# Side-chain substitutions in a beta-lactamase minibinder

The starting design is a 63-residue minibinder that lies edge to edge with a strand of bacterial beta-lactamase.

Target: MITHGGGAPGYVSGTVLIPGRNAGFSYFTNAEESFLTRALRSGITDIVMGKTGFDWVADGVRLQREGDAASITAAAEIDAKQAAGAPPSLPLAAYAGTWRDPWYGDITIQARDLQLWLSFSRTPALQGPVEPYDGDTLRTRFPDRREEDVFITFTLENGRPVSATMKAVSPDADFSYDYHDLRLTKV

Starting binder: SLRKVDVTAEYNEDGTAIVVLNLDIDGKRYNIIIQFLFKDGKDRDLVLTLGGYRIRIRIKNRH

Predicted complex (target, then binder):
Amino acid sequence: MITHGGGAPGYVSGTVLIPGRNAGFSYFTNAEESFLTRALRSGITDIVMGKTGFDWVADGVRLQREGDAASITAAAEIDAKQAAGAPPSLPLAAYAGTWRDPWYGDITIQARDLQLWLSFSRTPALQGPVEPYDGDTLRTRFPDRREEDVFITFTLENGRPVSATMKAVSPDADFSYDYHDLRLTKV
Amino acid sequence: SLRKVDVTAEYNEDGTAIVVLNLDIDGKRYNIIIQFLFKDGKDRDLVLTLGGYRIRIRIKNRH
């Protein structure tokens, strides 16, 4: 079986060739959900192969609902931990500065009034407010909800932030950034 | 409890047949275009179970 997947905004397509059956099909749909497009491909393949179809959509919907429920639970736990979190050790302005990783570049944290604002030098569109989470861990609230929020954990020396690491807030974060690799030092 | 859809298509000369589906699945409306290729050109009577639907697809030769 030979497969090819493709997509455009709002539409998904695929082609399946079954050389041993002198058969194939292609589909074009506004269904962008991966479980649904997988169900289409698998279901149509089954009937081309002469099988009565397993309902791949029902199986995919069940798996999505289980994943959605887990994501809601994880988000609620993070909110509860933030609400119960210790205040930062320092005034928020003390966390401001230019923070550098040798491979990924600079992160700028600016203090404006009572708010911190984070931006990435190599990804200028990715920017947003930073707020307390728990102690010397802060978190972002990026306005573009397609962007993954991050925790920023500062290490203090002599009462001053000297280094930081990052971690995605969501346990379901995609592969856009591997924040685990960042080792930030104040410039 | 399955919703029934019955679609008939005719083979084109190249052995392709096109089926268009408009389905409501889990509260969302989907448009799905399927192009089948069967090189033998035989009549087909296929049943696809998809998202609460039982879709009967019949592909016939032109007479």

The binder's third strand hydrogen-bonds along the backbone of target residues 24–30, while side chains from its third and fourth strands meet a helical face bearing target Leu40, Ile44, Ile47 and Val48. All structures and outcomes here are computed, with no experimental confirmation.

## p.Thr49His

Problem: Should p.Thr49His be considered a gain-of-binding variant?

Solution: No, predicted binding is neutral. Histidine keeps threonine's contact with target Asp55 and also reaches Gly53, without evident benefit. The start remains the running best.

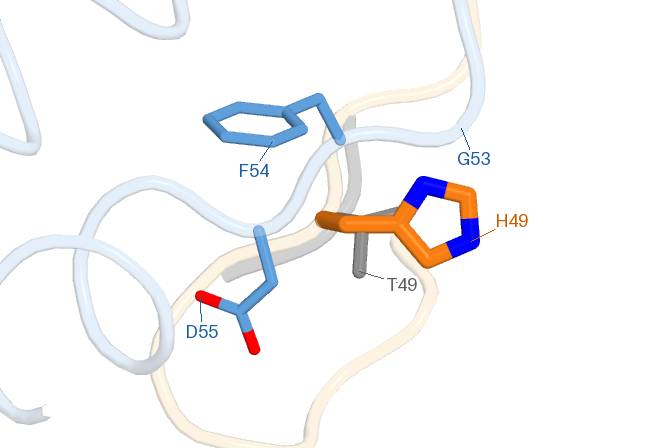
Binder p.Thr49His beside target Gly53, Phe54 and Asp55, with the old side chain gray, the new orange and target residues blue. Here and below, any dashes link polar atoms that lie close in one sampled model; only those that persist from model to model count as bonds in the text.

## p.Leu37Ile

Problem: Would you expect p.Leu37Ile to loosen the binder's hold?

Solution: No, the modelled hold is about the same. Isoleucine adds packing against target Gly24, but both residues make the same backbone hydrogen bond there. Leucine stays.

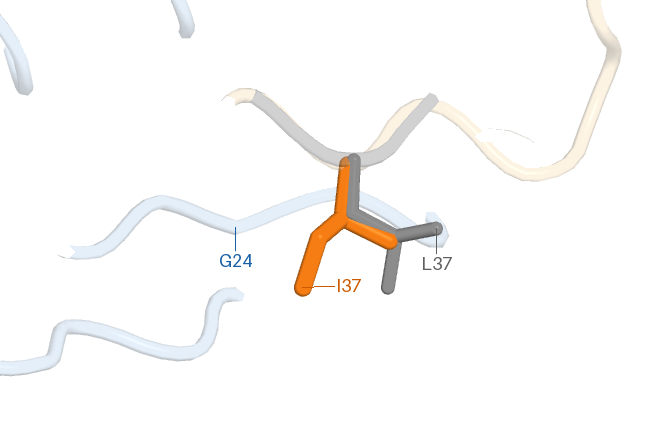
Binder p.Leu37Ile beside target Gly24.

## p.Tyr30His, p.Ile32Ala and p.Phe38Leu

Problem: Together, p.Tyr30His, p.Ile32Ala and p.Phe38Leu would impair recognition. True?

Solution: True, predicted recognition suffers severely, and no reliable pose emerges. The original residues cover target Leu36, Leu40 and Val48, respectively. Shrinking all three probably strips away hydrophobic packing, and the variant is dropped.

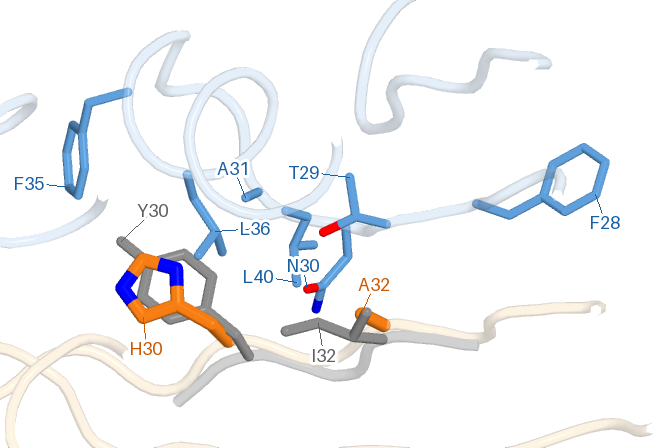
Binder p.Tyr30His and p.Ile32Ala near target Ala31, Leu36 and Leu40.

## p.Lys28Glu and p.Arg29Lys

Problem: Is the p.Lys28Glu, p.Arg29Lys variant predicted to bind better?

Solution: No, it is predicted to be comparable, and is set aside. Binder position 28 loses its salt bridge to target Glu33, while the new Lys29 gains a backbone hydrogen bond with target Asn30. The bridge seems dispensable, or its loss is offset.

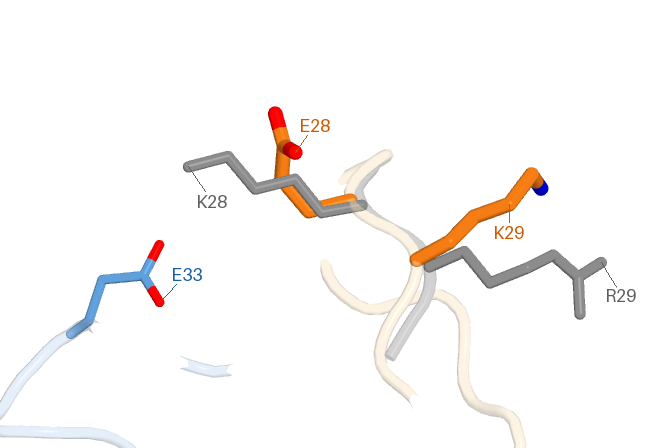
Binder p.Lys28Glu and p.Arg29Lys near target Glu33.

## p.Ile33Glu and p.Phe36Tyr

Problem: Gain, loss or no change from p.Ile33Glu with p.Phe36Tyr?

Solution: A large predicted loss, leaving the placement uncertain. Binder Ile33 rests on target Phe28, and binder Phe36 on target Ile44 and Val48. A charge or hydroxyl could be costly against these nonpolar partners, so either may be responsible. Neither is kept.

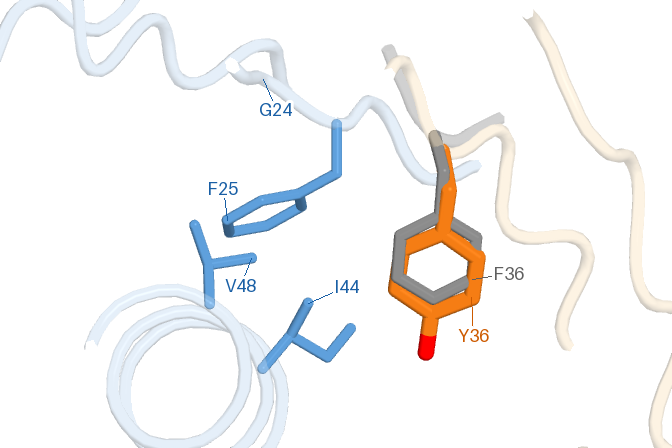
Binder p.Phe36Tyr near target Phe25, Ile44 and Val48.

## p.Asn31Asp, p.Gln35Leu and p.Leu37Phe

Problem: What happens to binding with p.Asn31Asp, p.Gln35Leu and p.Leu37Phe?

Solution: It improves in the prediction, making this the running best. All three positions keep their backbone hydrogen bonds, and binder Phe37 adds packing on target Ala23. The ring may help, and leucine suits a strand, but no substitution can be credited alone.

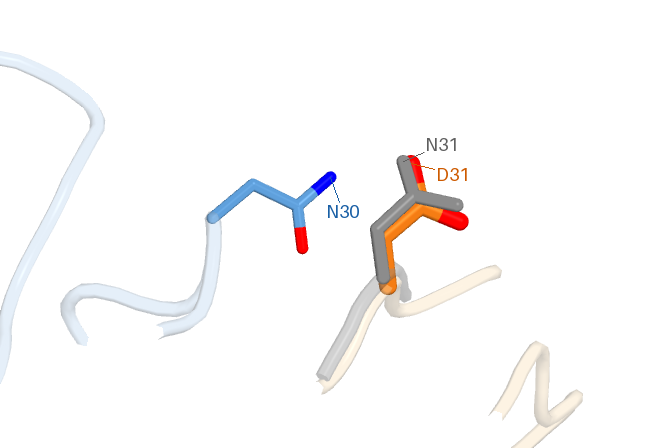
Binder p.Asn31Asp beside target Asn30.

## p.Tyr30Met, p.Ile34Tyr and p.Leu48Phe

Problem: Do p.Tyr30Met, p.Ile34Tyr and p.Leu48Phe make a gain-of-binding variant?

Solution: No, predicted binding falls sharply, with no dependable pose, and the variant is discarded. Methionine cannot reproduce tyrosine's hydrogen bond to target Glu33, and two new rings may crowd target Ile44, which binder Ile34 and Leu48 adjoin.

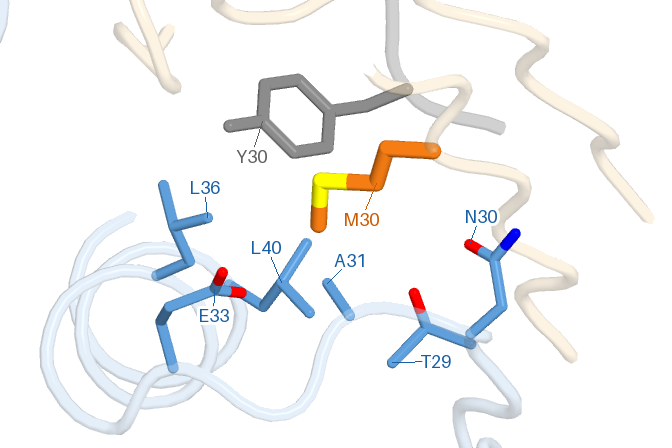
Binder p.Tyr30Met near target Ala31, Glu33 and Leu36.

## p.Arg29Tyr and p.Thr49Glu

Problem: Would you expect p.Arg29Tyr with p.Thr49Glu to loosen the hold?

Solution: No, the computed hold hardly changes. Tyrosine, like arginine, only grazes target Asn30. Glutamate largely loses threonine's contact with target Asp55, perhaps through charge repulsion. Both positions appear tolerant, and the running best stands.

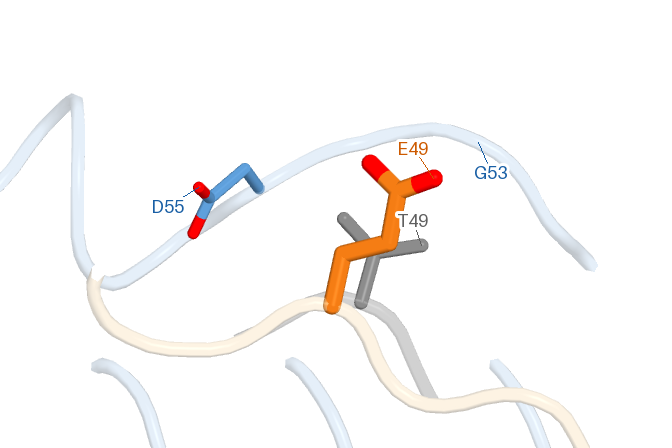
Binder p.Thr49Glu near target Gly53 and Asp55.

## p.Ile32His

Problem: p.Ile32His would impair recognition. True?

Solution: True, recognition is predicted to weaken. Histidine still touches target Leu40 and adds a hydrogen bond to Thr29, but binder Leu48 loses contact with target Ile44. A polar ring probably fits this greasy spot poorly, so isoleucine stays.

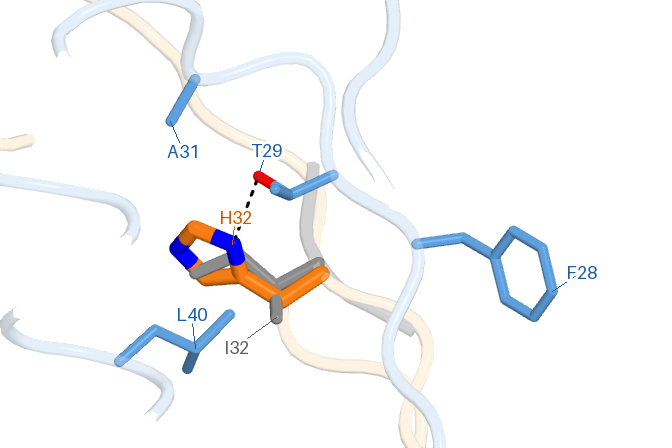
Binder p.Ile32His near target Thr29 and Leu40.

## p.Lys28Asn, p.Arg29Asn and p.Leu48Ile

Problem: Is the p.Lys28Asn, p.Arg29Asn, p.Leu48Ile variant the better binder?

Solution: No, it is predicted to be far worse, lacks a trustworthy pose and is dropped. Binder positions 28 and 29 tolerated earlier changes, so isoleucine's branching may fit badly against target Gly43 and Ile47. Alternatively, two asparagines may weaken the binder's strand.

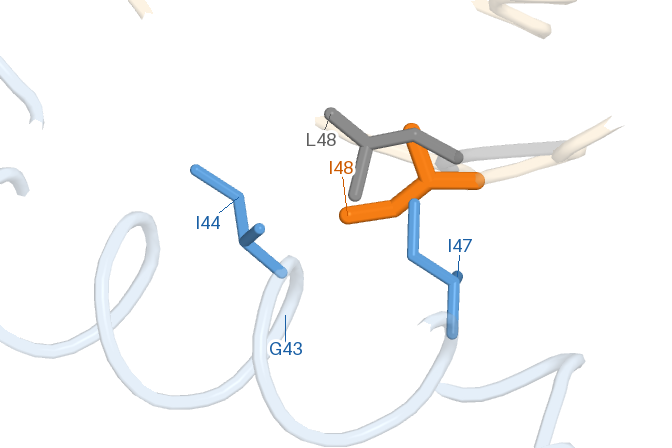
Binder p.Leu48Ile, laid onto the earlier design's pose, beside target Gly43, Ile44 and Ile47.

## p.Asp31Thr, p.Ile34Ser and p.Leu50Trp

Problem: Gain, loss or no change from p.Asp31Thr, p.Ile34Ser and p.Leu50Trp?

Solution: A large predicted loss, with no convincing placement. Serine offers target Ile44 less nonpolar surface than isoleucine, and tryptophan may overfill leucine's site by target Leu40. Threonine's part is unclear, since aspartate bonds through the backbone. None is kept.

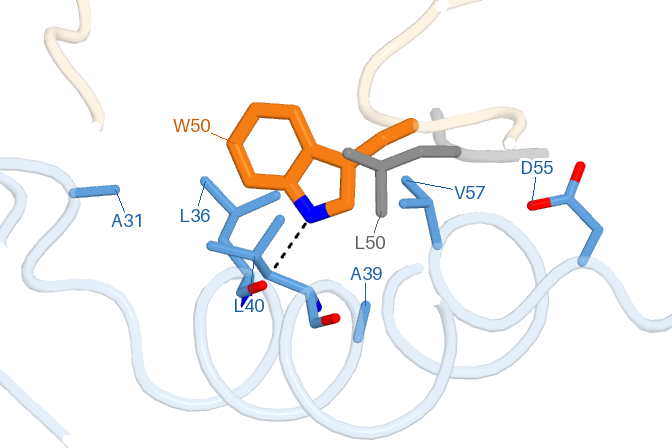
Binder p.Leu50Trp near target Ala39, Leu40 and Val57.

## p.Leu50Phe

Problem: What happens to binding if we go with p.Leu50Phe?

Solution: Predicted binding improves, giving a new running best. Phenylalanine meets the same target Ala39, Leu40 and Val57 as leucine, probably filling that hydrophobic site more completely. Elsewhere, hydrogen bonds form with target Asn30 and Tyr11 while those to Asp55 disappear.

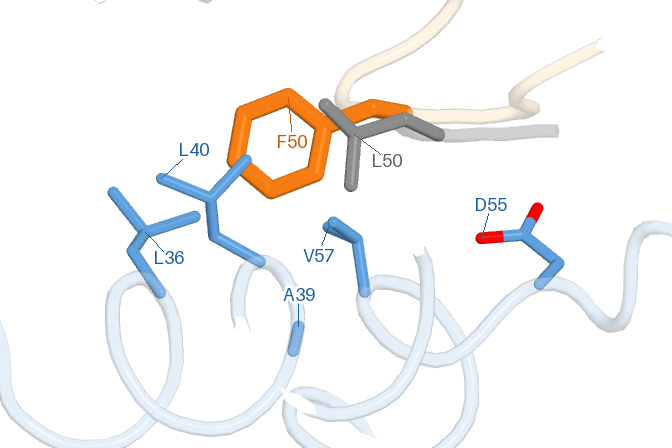
Binder p.Leu50Phe near target Ala39, Leu40 and Val57.

## p.Phe38Thr

Problem: Should p.Phe38Thr be considered a gain-of-binding variant?

Solution: No, it loses predicted binding. Phenylalanine packs against target Ala23 and Val48, whereas threonine only brushes Asn22 and Ala23. Binder Phe36 also loses target Val48, and new packing on target Phe25 apparently cannot compensate. Phenylalanine stays.

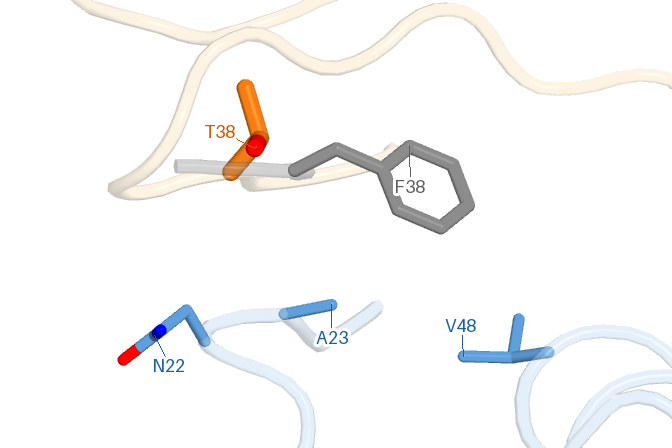
Binder p.Phe38Thr near target Asn22, Ala23 and Val48.

## p.Phe38Arg and p.Lys39Arg

Problem: Would you expect p.Phe38Arg with p.Lys39Arg to loosen the hold?

Solution: Yes, the modelled hold loosens greatly. Binder position 38 again loses target Val48, and position 39 loses its backbone hydrogen bond to target Asn22. Replacing a nonpolar ring with a charge likely contributes, and the pair is dropped.

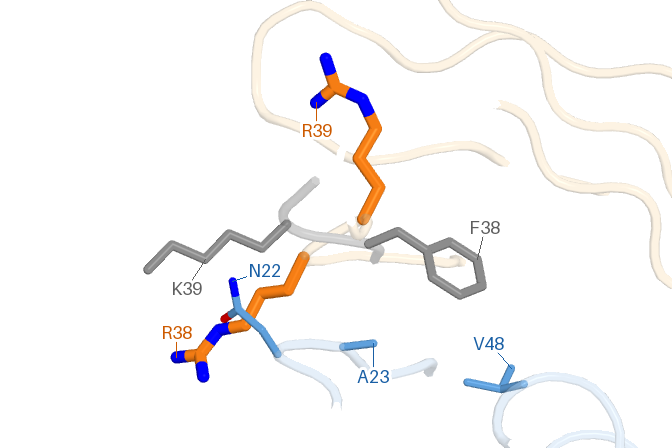
Binder p.Phe38Arg and p.Lys39Arg near target Asn22, Ala23 and Val48.

## p.Lys4Glu and p.Leu48Met

Problem: Together, p.Lys4Glu and p.Leu48Met would impair recognition. True?

Solution: Not true; predicted recognition improves, and both are kept. Methionine retains leucine's contacts with target Gly43 and Ile47 and restores one with Ile44, perhaps through its flexibility. Binder position 4 makes no stable target contact either way, though an indirect contribution remains possible.

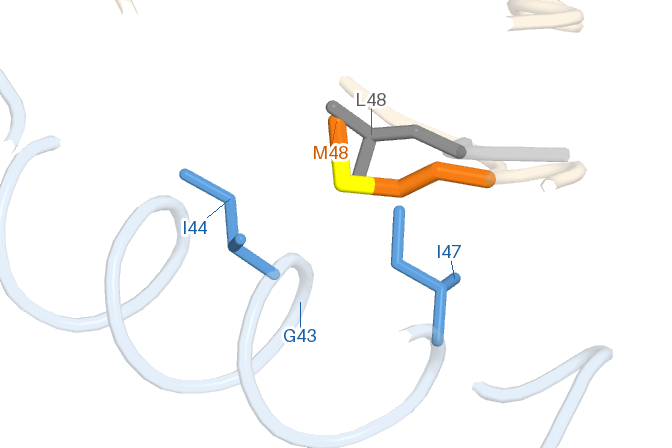
Binder p.Leu48Met beside target Gly43, Ile44 and Ile47.

## What this target wants

The overall best carries p.Lys4Glu, p.Asn31Asp, p.Gln35Leu, p.Leu37Phe, p.Leu48Met and p.Leu50Phe. It is predicted to bind far better than the start, with a confidently modelled interface.

Final binder: SLREVDVTAEYNEDGTAIVVLNLDIDGKRYDIIILFFFKDGKDRDLVMTFGGYRIRIRIKNRH

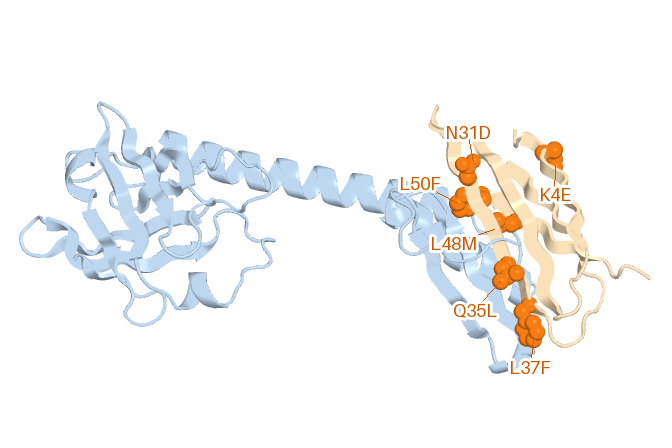
The final complex, with the target pale blue, the binder pale orange and substituted side chains as orange spheres.

The predictions favor a paired strand backed by well-fitted hydrophobic side chains. Binder positions 31, 33, 35, 37 and 39 supply the backbone hydrogen bonds. Binder Tyr30 packs on target Leu36 and bonds to Glu33, while binder Ile32, Ile34 and Phe36 cover target Leu40, Ile44 and Val48. The favored design also has phenylalanine at binder positions 38 and 50, and flexible, nonpolar methionine at 48. Binder positions 28, 29 and 49 look more forgiving.

Above all, the predictions argue against polar residues at binder positions 32 and 38. They also discourage shrinking, enlarging or charging several packing residues at once, though those combinations leave individual blame unresolved.